# Editing an antibody Fv against a TonB C-terminal domain protein

The target, a TonB C-terminal domain-containing protein from an unclassified Phenylobacterium: MHTFLPQRTRAQQVRGEGTIECDVAAGGRLQNCAITDETPGGYGFGEAAMKLQSGRILDMARSKARPGQRVSMTAMFFPPYPAR

The starting antibody Fv: VH: QVQLLESGGKLVKPGGSLRLSCAASGFTILYDLMIWIRQAPGKGLEWISYIDILFDNIIYADSLMGRFTISRDNAKNSLYLQMNSLRTEDTAVYYCAREELWRLDPDYNPDDFIHWGQGTLVTVSS VL: DIVMTQSPLSLPVTPGEPASISCRSSQSLVLSSGRSYLEWYLQKPGQSPQLLIYLASNRDSGVPDRFSGSGSGTDFTLKISRVEAEDAGVYYCMQNSFVPFTFGGGTKVEIK

In silico complex, binder last:
Amino acid sequence: MHTFLPQRTRAQQVRGEGTIECDVAAGGRLQNCAITDETPGGYGFGEAAMKLQSGRILDMARSKARPGQRVSMTAMFFPPYPAR
Amino acid sequence: QVQLLESGGKLVKPGGSLRLSCAASGFTILYDLMIWIRQAPGKGLEWISYIDILFDNIIYADSLMGRFTISRDNAKNSLYLQMNSLRTEDTAVYYCAREELWRLDPDYNPDDFIHWGQGTLVTVSS
Amino acid sequence: DIVMTQSPLSLPVTPGEPASISCRSSQSLVLSSGRSYLEWYLQKPGQSPQLLIYLASNRDSGVPDRFSGSGSGTDFTLKISRVEAEDAGVYYCMQNSFVPFTFGGGTKVEIK
Repeated sequence: MHTFLPQRTRAQQVRGEGTIECDVAAGGRLQNCAITDETPGGYGFGEAAMKLQSGRILDMARSKARPGQRVSMTAMFFPPYPAR
Repeated sequence: QVQLLESGGKLVKPGGSLRLSCAASGFTILYDLMIWIRQAPGKGLEWISYIDILFDNIIYADSLMGRFTISRDNAKNSLYLQMNSLRTEDTAVYYCAREELWRLDPDYNPDDFIHWGQGTLVTVSS
Repeated sequence: DIVMTQSPLSLPVTPGEPASISCRSSQSLVLSSGRSYLEWYLQKPGQSPQLLIYLASNRDSGVPDRFSGSGSGTDFTLKISRVEAEDAGVYYCMQNSFVPFTFGGGTKVEIK
């Protein structure tokens, strides 16, 4: 969705964050995810993080996370610019 | 392991066009921020563009004046940079870079969220 | 666009001695999250840039602890506590708190 809110576009030139909490399942899959924070609020960054997590599988050889743990993760996004 | 391989750099004449490719492996570009950066010989680094592929959010540096277009082929896990109306000042090594959007707690998802390819040289000269 | 100004432009250093590189942004990089999206890169001759520091002060994996980043807002510093020969190259700061991403002009570190 492309948003054409001129004042909002100028105010949204900054990077945003969405934080989620998920259970770690076998093989590094994430389950039972919930949004726990978004900064700044009201721009959908939490929902963006939820959409992004659907493609994530933790590398269990490199991660300290283990199946059965609940982990917190933060994704960092840029606001849209108008397409040129 | 994550790898990025740029290709397509060559000598072209001013006013010409060239398409660069960036083939990615070890991750799916769909879920990441993909970036083009260039470096003119003996000069510093200049950001060109990025694409946040999942959200279709594409931004270009104003200095390109609409001459470059980023695109992707998710099935081939590849990123492209179409360069038109090339000028001598576009001569540079062009890098493809990946930034993972997750900046997670280091204890659960170790660093390694930024990767650069080795670059491909574009020379624009008469 | 945010201008990133590095100093010094060239830094000759005797091995074993400290080095300090400054990076100043034309406006504050601090966002509502409290984060400054400021990165430090080292480009060794003939190589692509490699990340050293992210979020102003976090070392990337595998980066020796002699490297440290500090600062917030507009003034940032990269310090090398004891320079080694392998640290030679050009150091760049880069901000990605705001679009467009902007790099500093670089600091060439030379080992005397």

Numbering runs sequentially along each chain. H: and L: mark heavy- and light-chain residues, and unprefixed residues belong to the target. All structures and outcomes here are computed, and none is confirmed by experiment.

## The site

In the starting model, CDR-H3 forms backbone hydrogen bonds with a target strand at Thr74 and Met76, while H:Trp102 lies between that strand and the helix bearing Leu52. Both antibody chains surround Phe78, and the light chain also meets Val14, Arg15 and Glu17.

Each candidate is made from the template, the best design so far, and compared with it.

## Glutamine in place of H:Glu100, tyrosine in place of H:Leu104, proline in place of H:Tyr108

Predicted binding is essentially unchanged, so the starting design remains the template. The Arg56 salt bridge disappears, the new tyrosine only grazes Met73, and proline meets Lys64 instead of Ala65 and Val71. New contacts nearby, including H:Pro106 against Val71, may compensate.

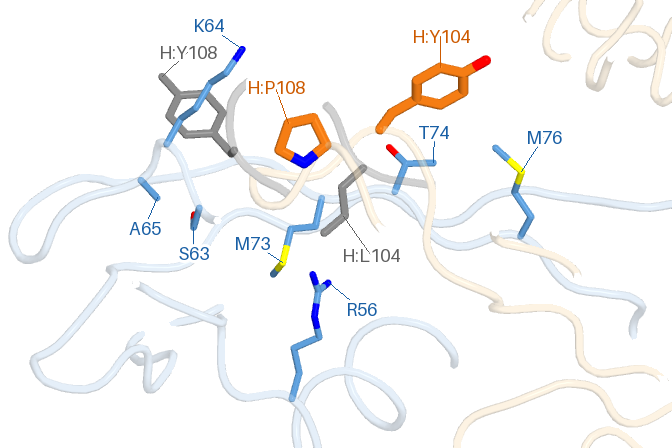
Tyrosine in place of H:Leu104 and proline in place of H:Tyr108 near Lys64 and Met73, with old side chains gray, new ones orange and target residues blue. The close-ups each come from a single predicted structure, whose polar contacts are dashed; only those that persist from model to model count as bonds in the text.

## Valine in place of H:Leu104

This edit is predicted to leave binding about the same and is not kept. Valine retains leucine's contact with Met73 and adds Leu58 and Val71, suggesting that this hydrophobic patch accepts a smaller aliphatic side chain.

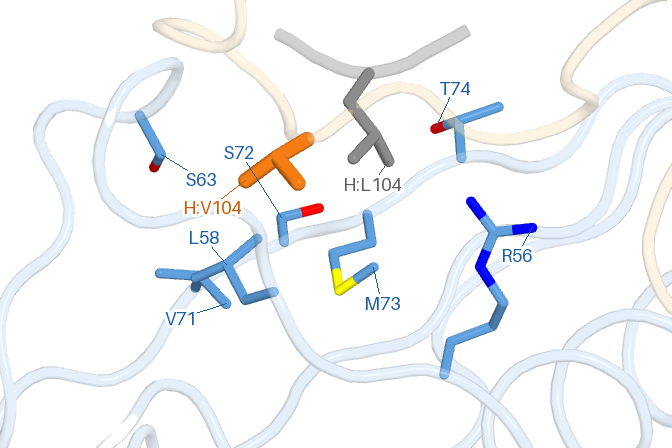
Valine in place of H:Leu104, with Leu58, Val71 and Met73.

## Tyrosine in place of H:Asp107, arginine in place of L:Tyr37, glycine in place of L:Val99

Together these edits are predicted to impair binding, and the template stands. The antibody shifts, and position H:107 loses its backbone hydrogen bond to Lys64. Glycine trades Phe78 contact for a backbone bond to Arg15. L:Arg37 loses tyrosine's contacts with Arg15, Glu17 and Met76, perhaps through repulsion by Arg15.

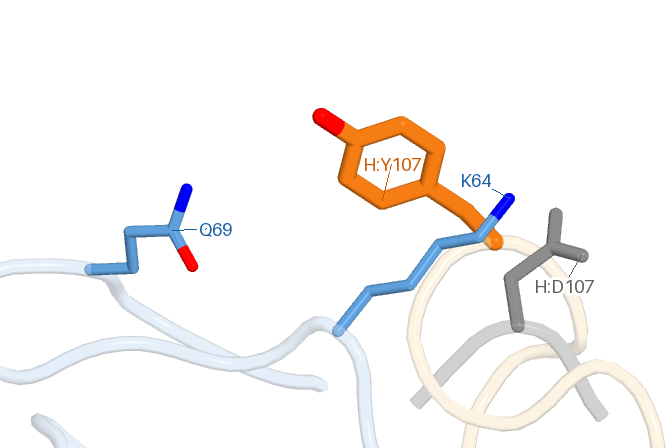
Tyrosine in place of H:Asp107, with Lys64 and Gln69.

## Methionine in place of H:Trp102, glutamine in place of H:Arg103, tyrosine in place of L:Phe98

This candidate is predicted to improve binding and becomes the template. Flexible methionine occupies much of tryptophan's pocket. Glutamine keeps the Thr74 backbone bond and Met76 contact while removing a positive charge near Arg15. Tyrosine reaches beyond Val14 to Arg10 and Gln13. Reduced repulsion and broader contact are plausible reasons, but no single edit can take the credit.

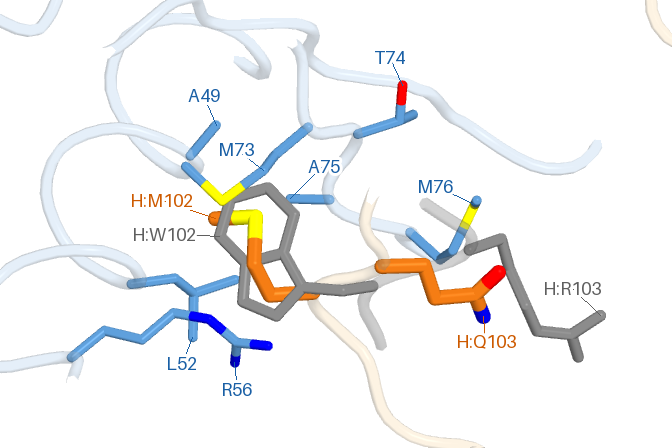
Methionine in place of H:Trp102 and glutamine in place of H:Arg103, with Leu52, Thr74 and Met76.

## Glycine in place of H:Phe55

The edit is predicted to impair binding and is dropped. Phenylalanine rests against Ala48 and Phe77, whereas glycine makes no lasting contact. Lost hydrophobic packing is the likely cost.

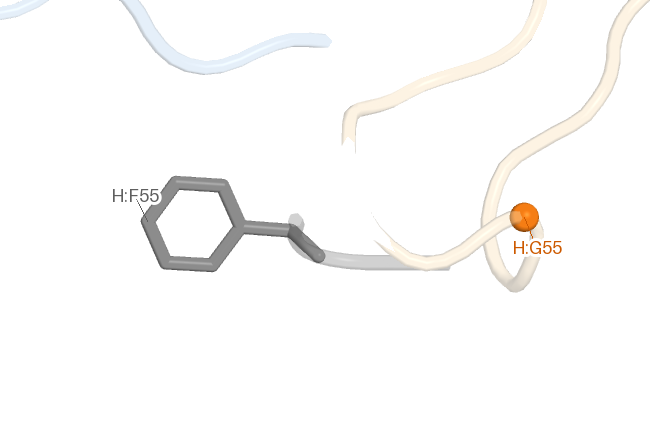
Glycine in place of H:Phe55, with the old binder overlaid on the new pose.

## Leucine in place of H:Tyr50, tyrosine in place of H:Asn57, phenylalanine in place of H:Gln103

Predicted binding is greatly impaired, so none is kept. Leucine gives up tyrosine's Phe78 contact and its hydrogen bond to the Pro79 backbone. H:Tyr57 still bonds to the backbone of Phe78 but no longer to that of Pro80, while phenylalanine preserves glutamine's contacts. The polar groups that engage this loop's backbone may be what is missed.

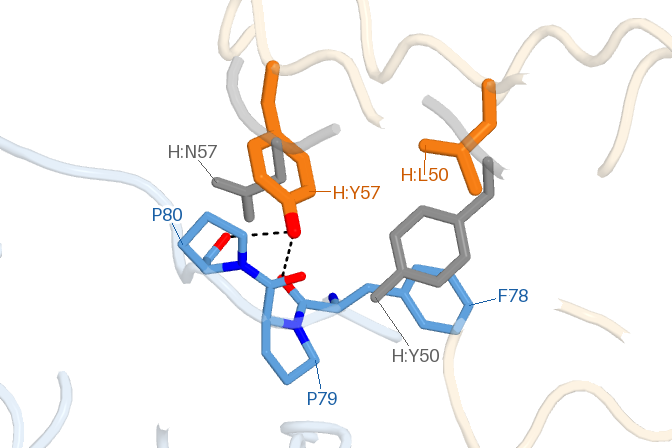
Tyrosine in place of H:Asn57 and leucine in place of H:Tyr50, with Phe78, Pro79 and Pro80.

## Asparagine in place of L:Ser33, glutamine in place of L:Arg35, tyrosine in place of L:Val99

The combination is predicted to impair binding severely and is set aside. Asparagine maintains the hydrogen bond to Glu17, but neutral glutamine loses arginine's Glu17 salt bridge and Thr74 contacts. Tyrosine loses the backbone bond to Gln13 and only brushes Pro79. Either loss could contribute.

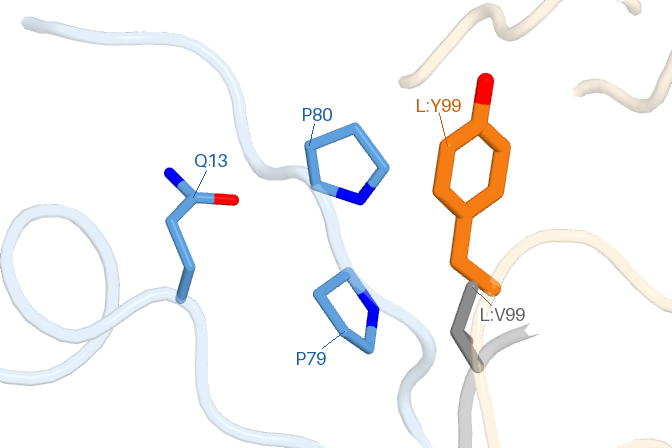
Tyrosine in place of L:Val99, with Gln13, Pro79 and Pro80.

## Isoleucine in place of L:Val99

One extra carbon is predicted to impair binding, so valine stays. Isoleucine holds the Gln13 backbone bond but leans against Gln13 and Phe78 instead of Pro79. Heavy-chain hydrogen bonds to Pro79 and Pro80 vanish, suggesting that added bulk disturbs the neighboring chain's fit.

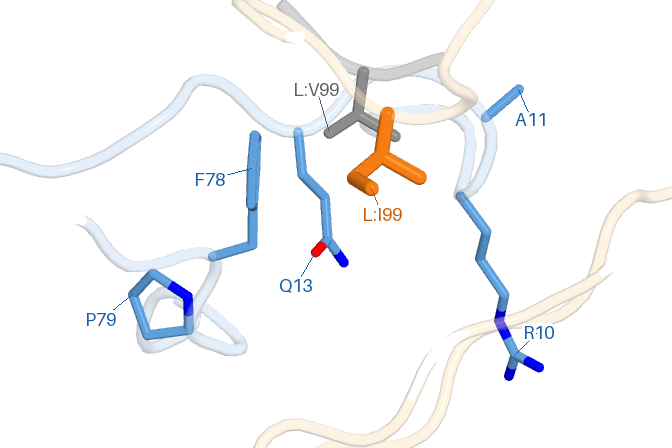
Isoleucine in place of L:Val99, with Gln13, Phe78 and Pro79.

## Phenylalanine in place of H:Leu101, leucine in place of H:Gln103, tyrosine in place of L:Val99

These edits are predicted to impair binding greatly and are discarded. The antibody repositions, with phenylalanine entering the pocket that H:Met102 occupies in the template, leucine moving to Val71 and Met73, and tyrosine leaving Pro79 for Arg8 and Phe78. The edited heavy-chain positions lose their backbone bonds to Met76 and Thr74, which suggests that CDR-H3 slips out of register.

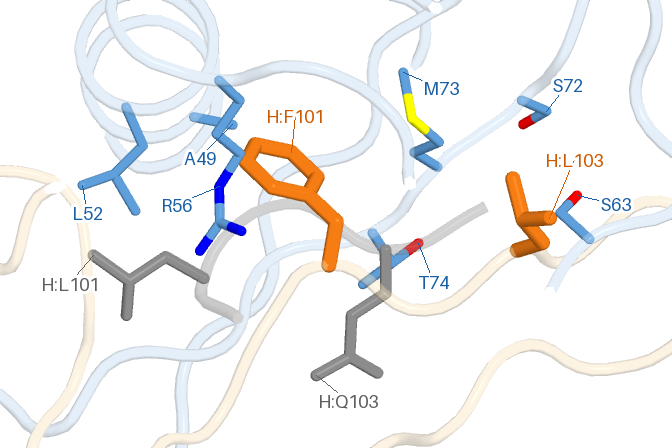
Phenylalanine in place of H:Leu101 and leucine in place of H:Gln103 near Leu52 and Met73, with the old binder overlaid on the new pose.

## Lysine in place of L:Ser97

The prediction is sharply impaired binding, and serine stays. Lysine keeps the backbone bond to Arg15 and adds contact with Val14, but heavy-chain contacts with Phe78 and Pro80 are lost. A long, positive side chain may be hard to accommodate near Arg15.

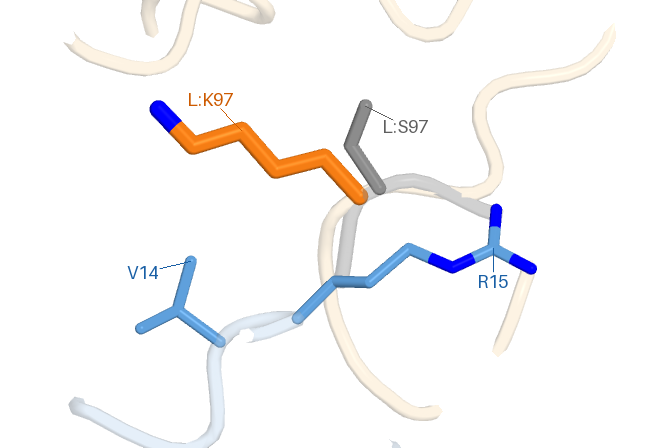
Lysine in place of L:Ser97, with Val14 and Arg15.

## Leucine in place of H:Pro110

Leucine is predicted to improve binding and joins the template. Proline has no stable target contact, whereas leucine lies along Arg62, Ser63 and Lys64 and forms a backbone hydrogen bond with Arg62. Replacing proline frees a backbone NH and relaxes the chain, which may permit this fit. The gain comes despite lost salt bridges from H:Glu100 to Arg56 and H:Asp112 to Arg62.

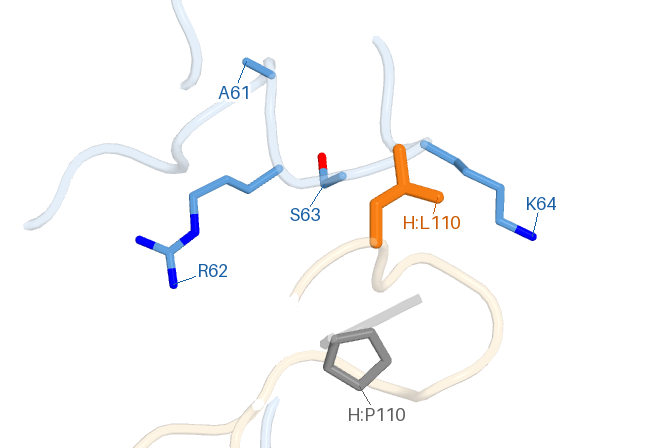
Leucine in place of H:Pro110 near Arg62, Ser63 and Lys64, with the old binder overlaid on the new pose.

## Glycine in place of L:Leu31

Removing this side chain is predicted to impair binding greatly, so the template keeps leucine. Contact with Val14 disappears, as do several heavy-chain contacts with Met76 and Pro79. Leucine may steady the wider interface, and glycine may also loosen CDR-L1.

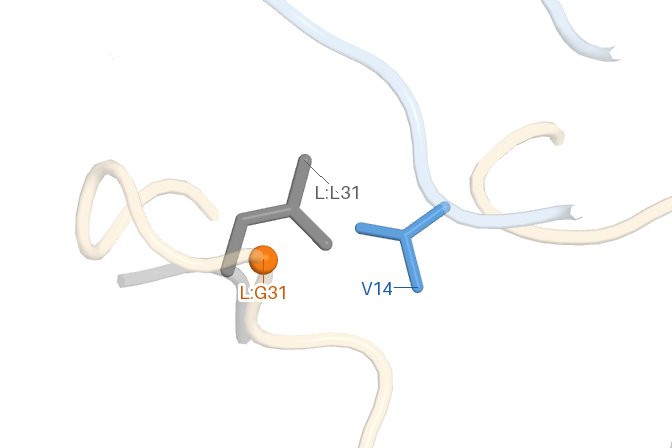
Glycine in place of L:Leu31 near Val14, with the old binder overlaid on the new pose.

## Arginine in place of H:Leu33, leucine in place of H:Tyr50, aspartate in place of L:Tyr37

This set is predicted to impair binding and is not carried forward. In a shifted pose, arginine keeps Phe78 contact and bonds to the Met76 backbone, but leucine loses tyrosine's hold on Phe78 and Pro79. Aspartate gives up Arg15 and Glu17, plausibly because it is short and shares Glu17's charge.

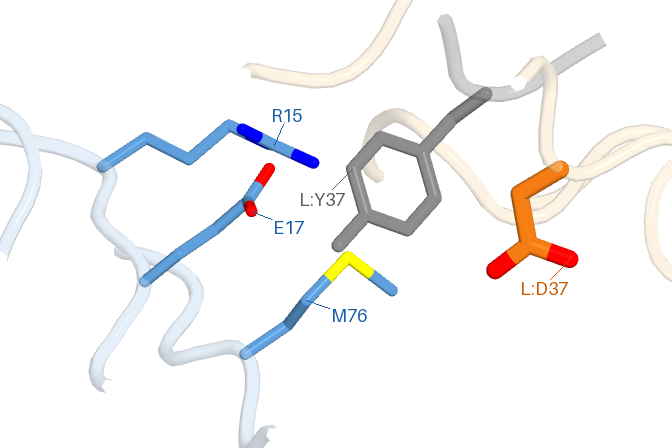
Aspartate in place of L:Tyr37, with Arg15, Glu17 and Met76.

## Isoleucine in place of H:Leu104

Predicted binding hardly changes, and leucine remains. Both isomers touch Leu58, Val71 and Met73, consistent with a patch that tolerates different shapes.

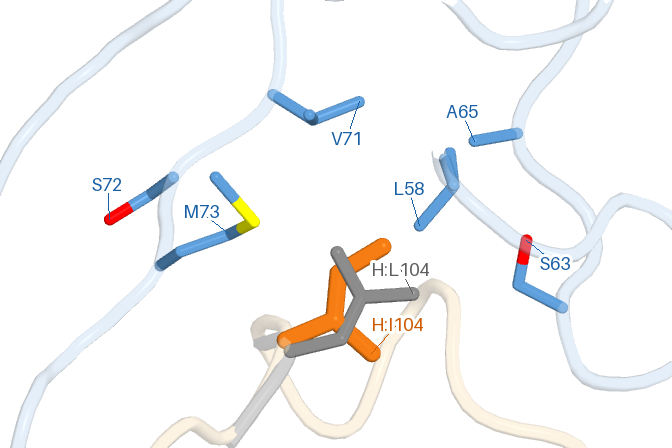
Isoleucine in place of H:Leu104, with Leu58, Val71 and Met73.

## Methionine in place of H:Leu33, phenylalanine in place of L:Leu31, isoleucine in place of L:Phe101

The candidate is predicted to impair binding severely and is dropped. L:Phe31 extends beyond Val14 to Arg15, Glu17 and Thr39, but methionine leaves Phe78 for Arg15, and isoleucine also loses Phe78. Opening the hydrophobic enclosure around that ring may outweigh the added contacts.

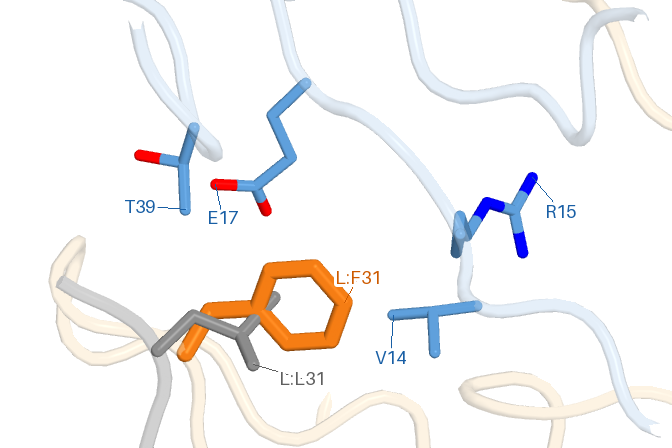
Phenylalanine in place of L:Leu31, with Val14, Arg15, Glu17 and Thr39.

## The final design

The best design overall: VH: QVQLLESGGKLVKPGGSLRLSCAASGFTILYDLMIWIRQAPGKGLEWISYIDILFDNIIYADSLMGRFTISRDNAKNSLYLQMNSLRTEDTAVYYCAREELMQLDPDYNLDDFIHWGQGTLVTVSS VL: DIVMTQSPLSLPVTPGEPASISCRSSQSLVLSSGRSYLEWYLQKPGQSPQLLIYLASNRDSGVPDRFSGSGSGTDFTLKISRVEAEDAGVYYCMQNSYVPFTFGGGTKVEIK

It carries H:Met102, H:Gln103, H:Leu110 and L:Tyr98. Together these are predicted to improve binding greatly over the start, with a confidently modelled interface.

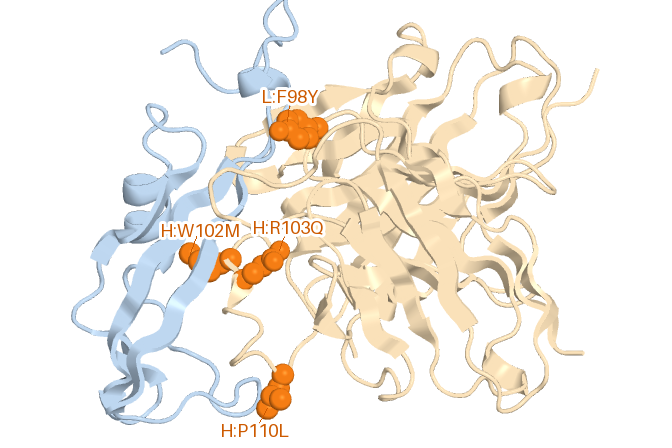
The final complex, with the target pale blue, the binder pale orange and side chains that differ from the start as orange spheres.

## What this target wants from a binder

The predictions favor a CDR-H3 whose backbone pairs with Ser72, Thr74 and Met76, with leucine at H:110 engaging the Arg62 loop. Methionine at H:102, neutral glutamine at H:103 and tyrosine at L:98 are favored as a set. Leucine, valine and isoleucine serve similarly at H:104.

Around Phe77 and Phe78, the models favor hydrophobic side chains at H:33, H:55, H:101 and L:101, with H:Tyr50 and H:Asn57 hydrogen bonding to the target backbone. They also favor L:Leu31 against Val14, and L:Ser33, L:Arg35 and L:Tyr37 as polar partners for Glu17. Much of this evidence comes from combined edits.

The clearest predicted penalties, each isolated by a single edit, argue for avoiding glycine at H:55 or L:31, lysine at L:97, and even isoleucine's modest extra bulk at L:99.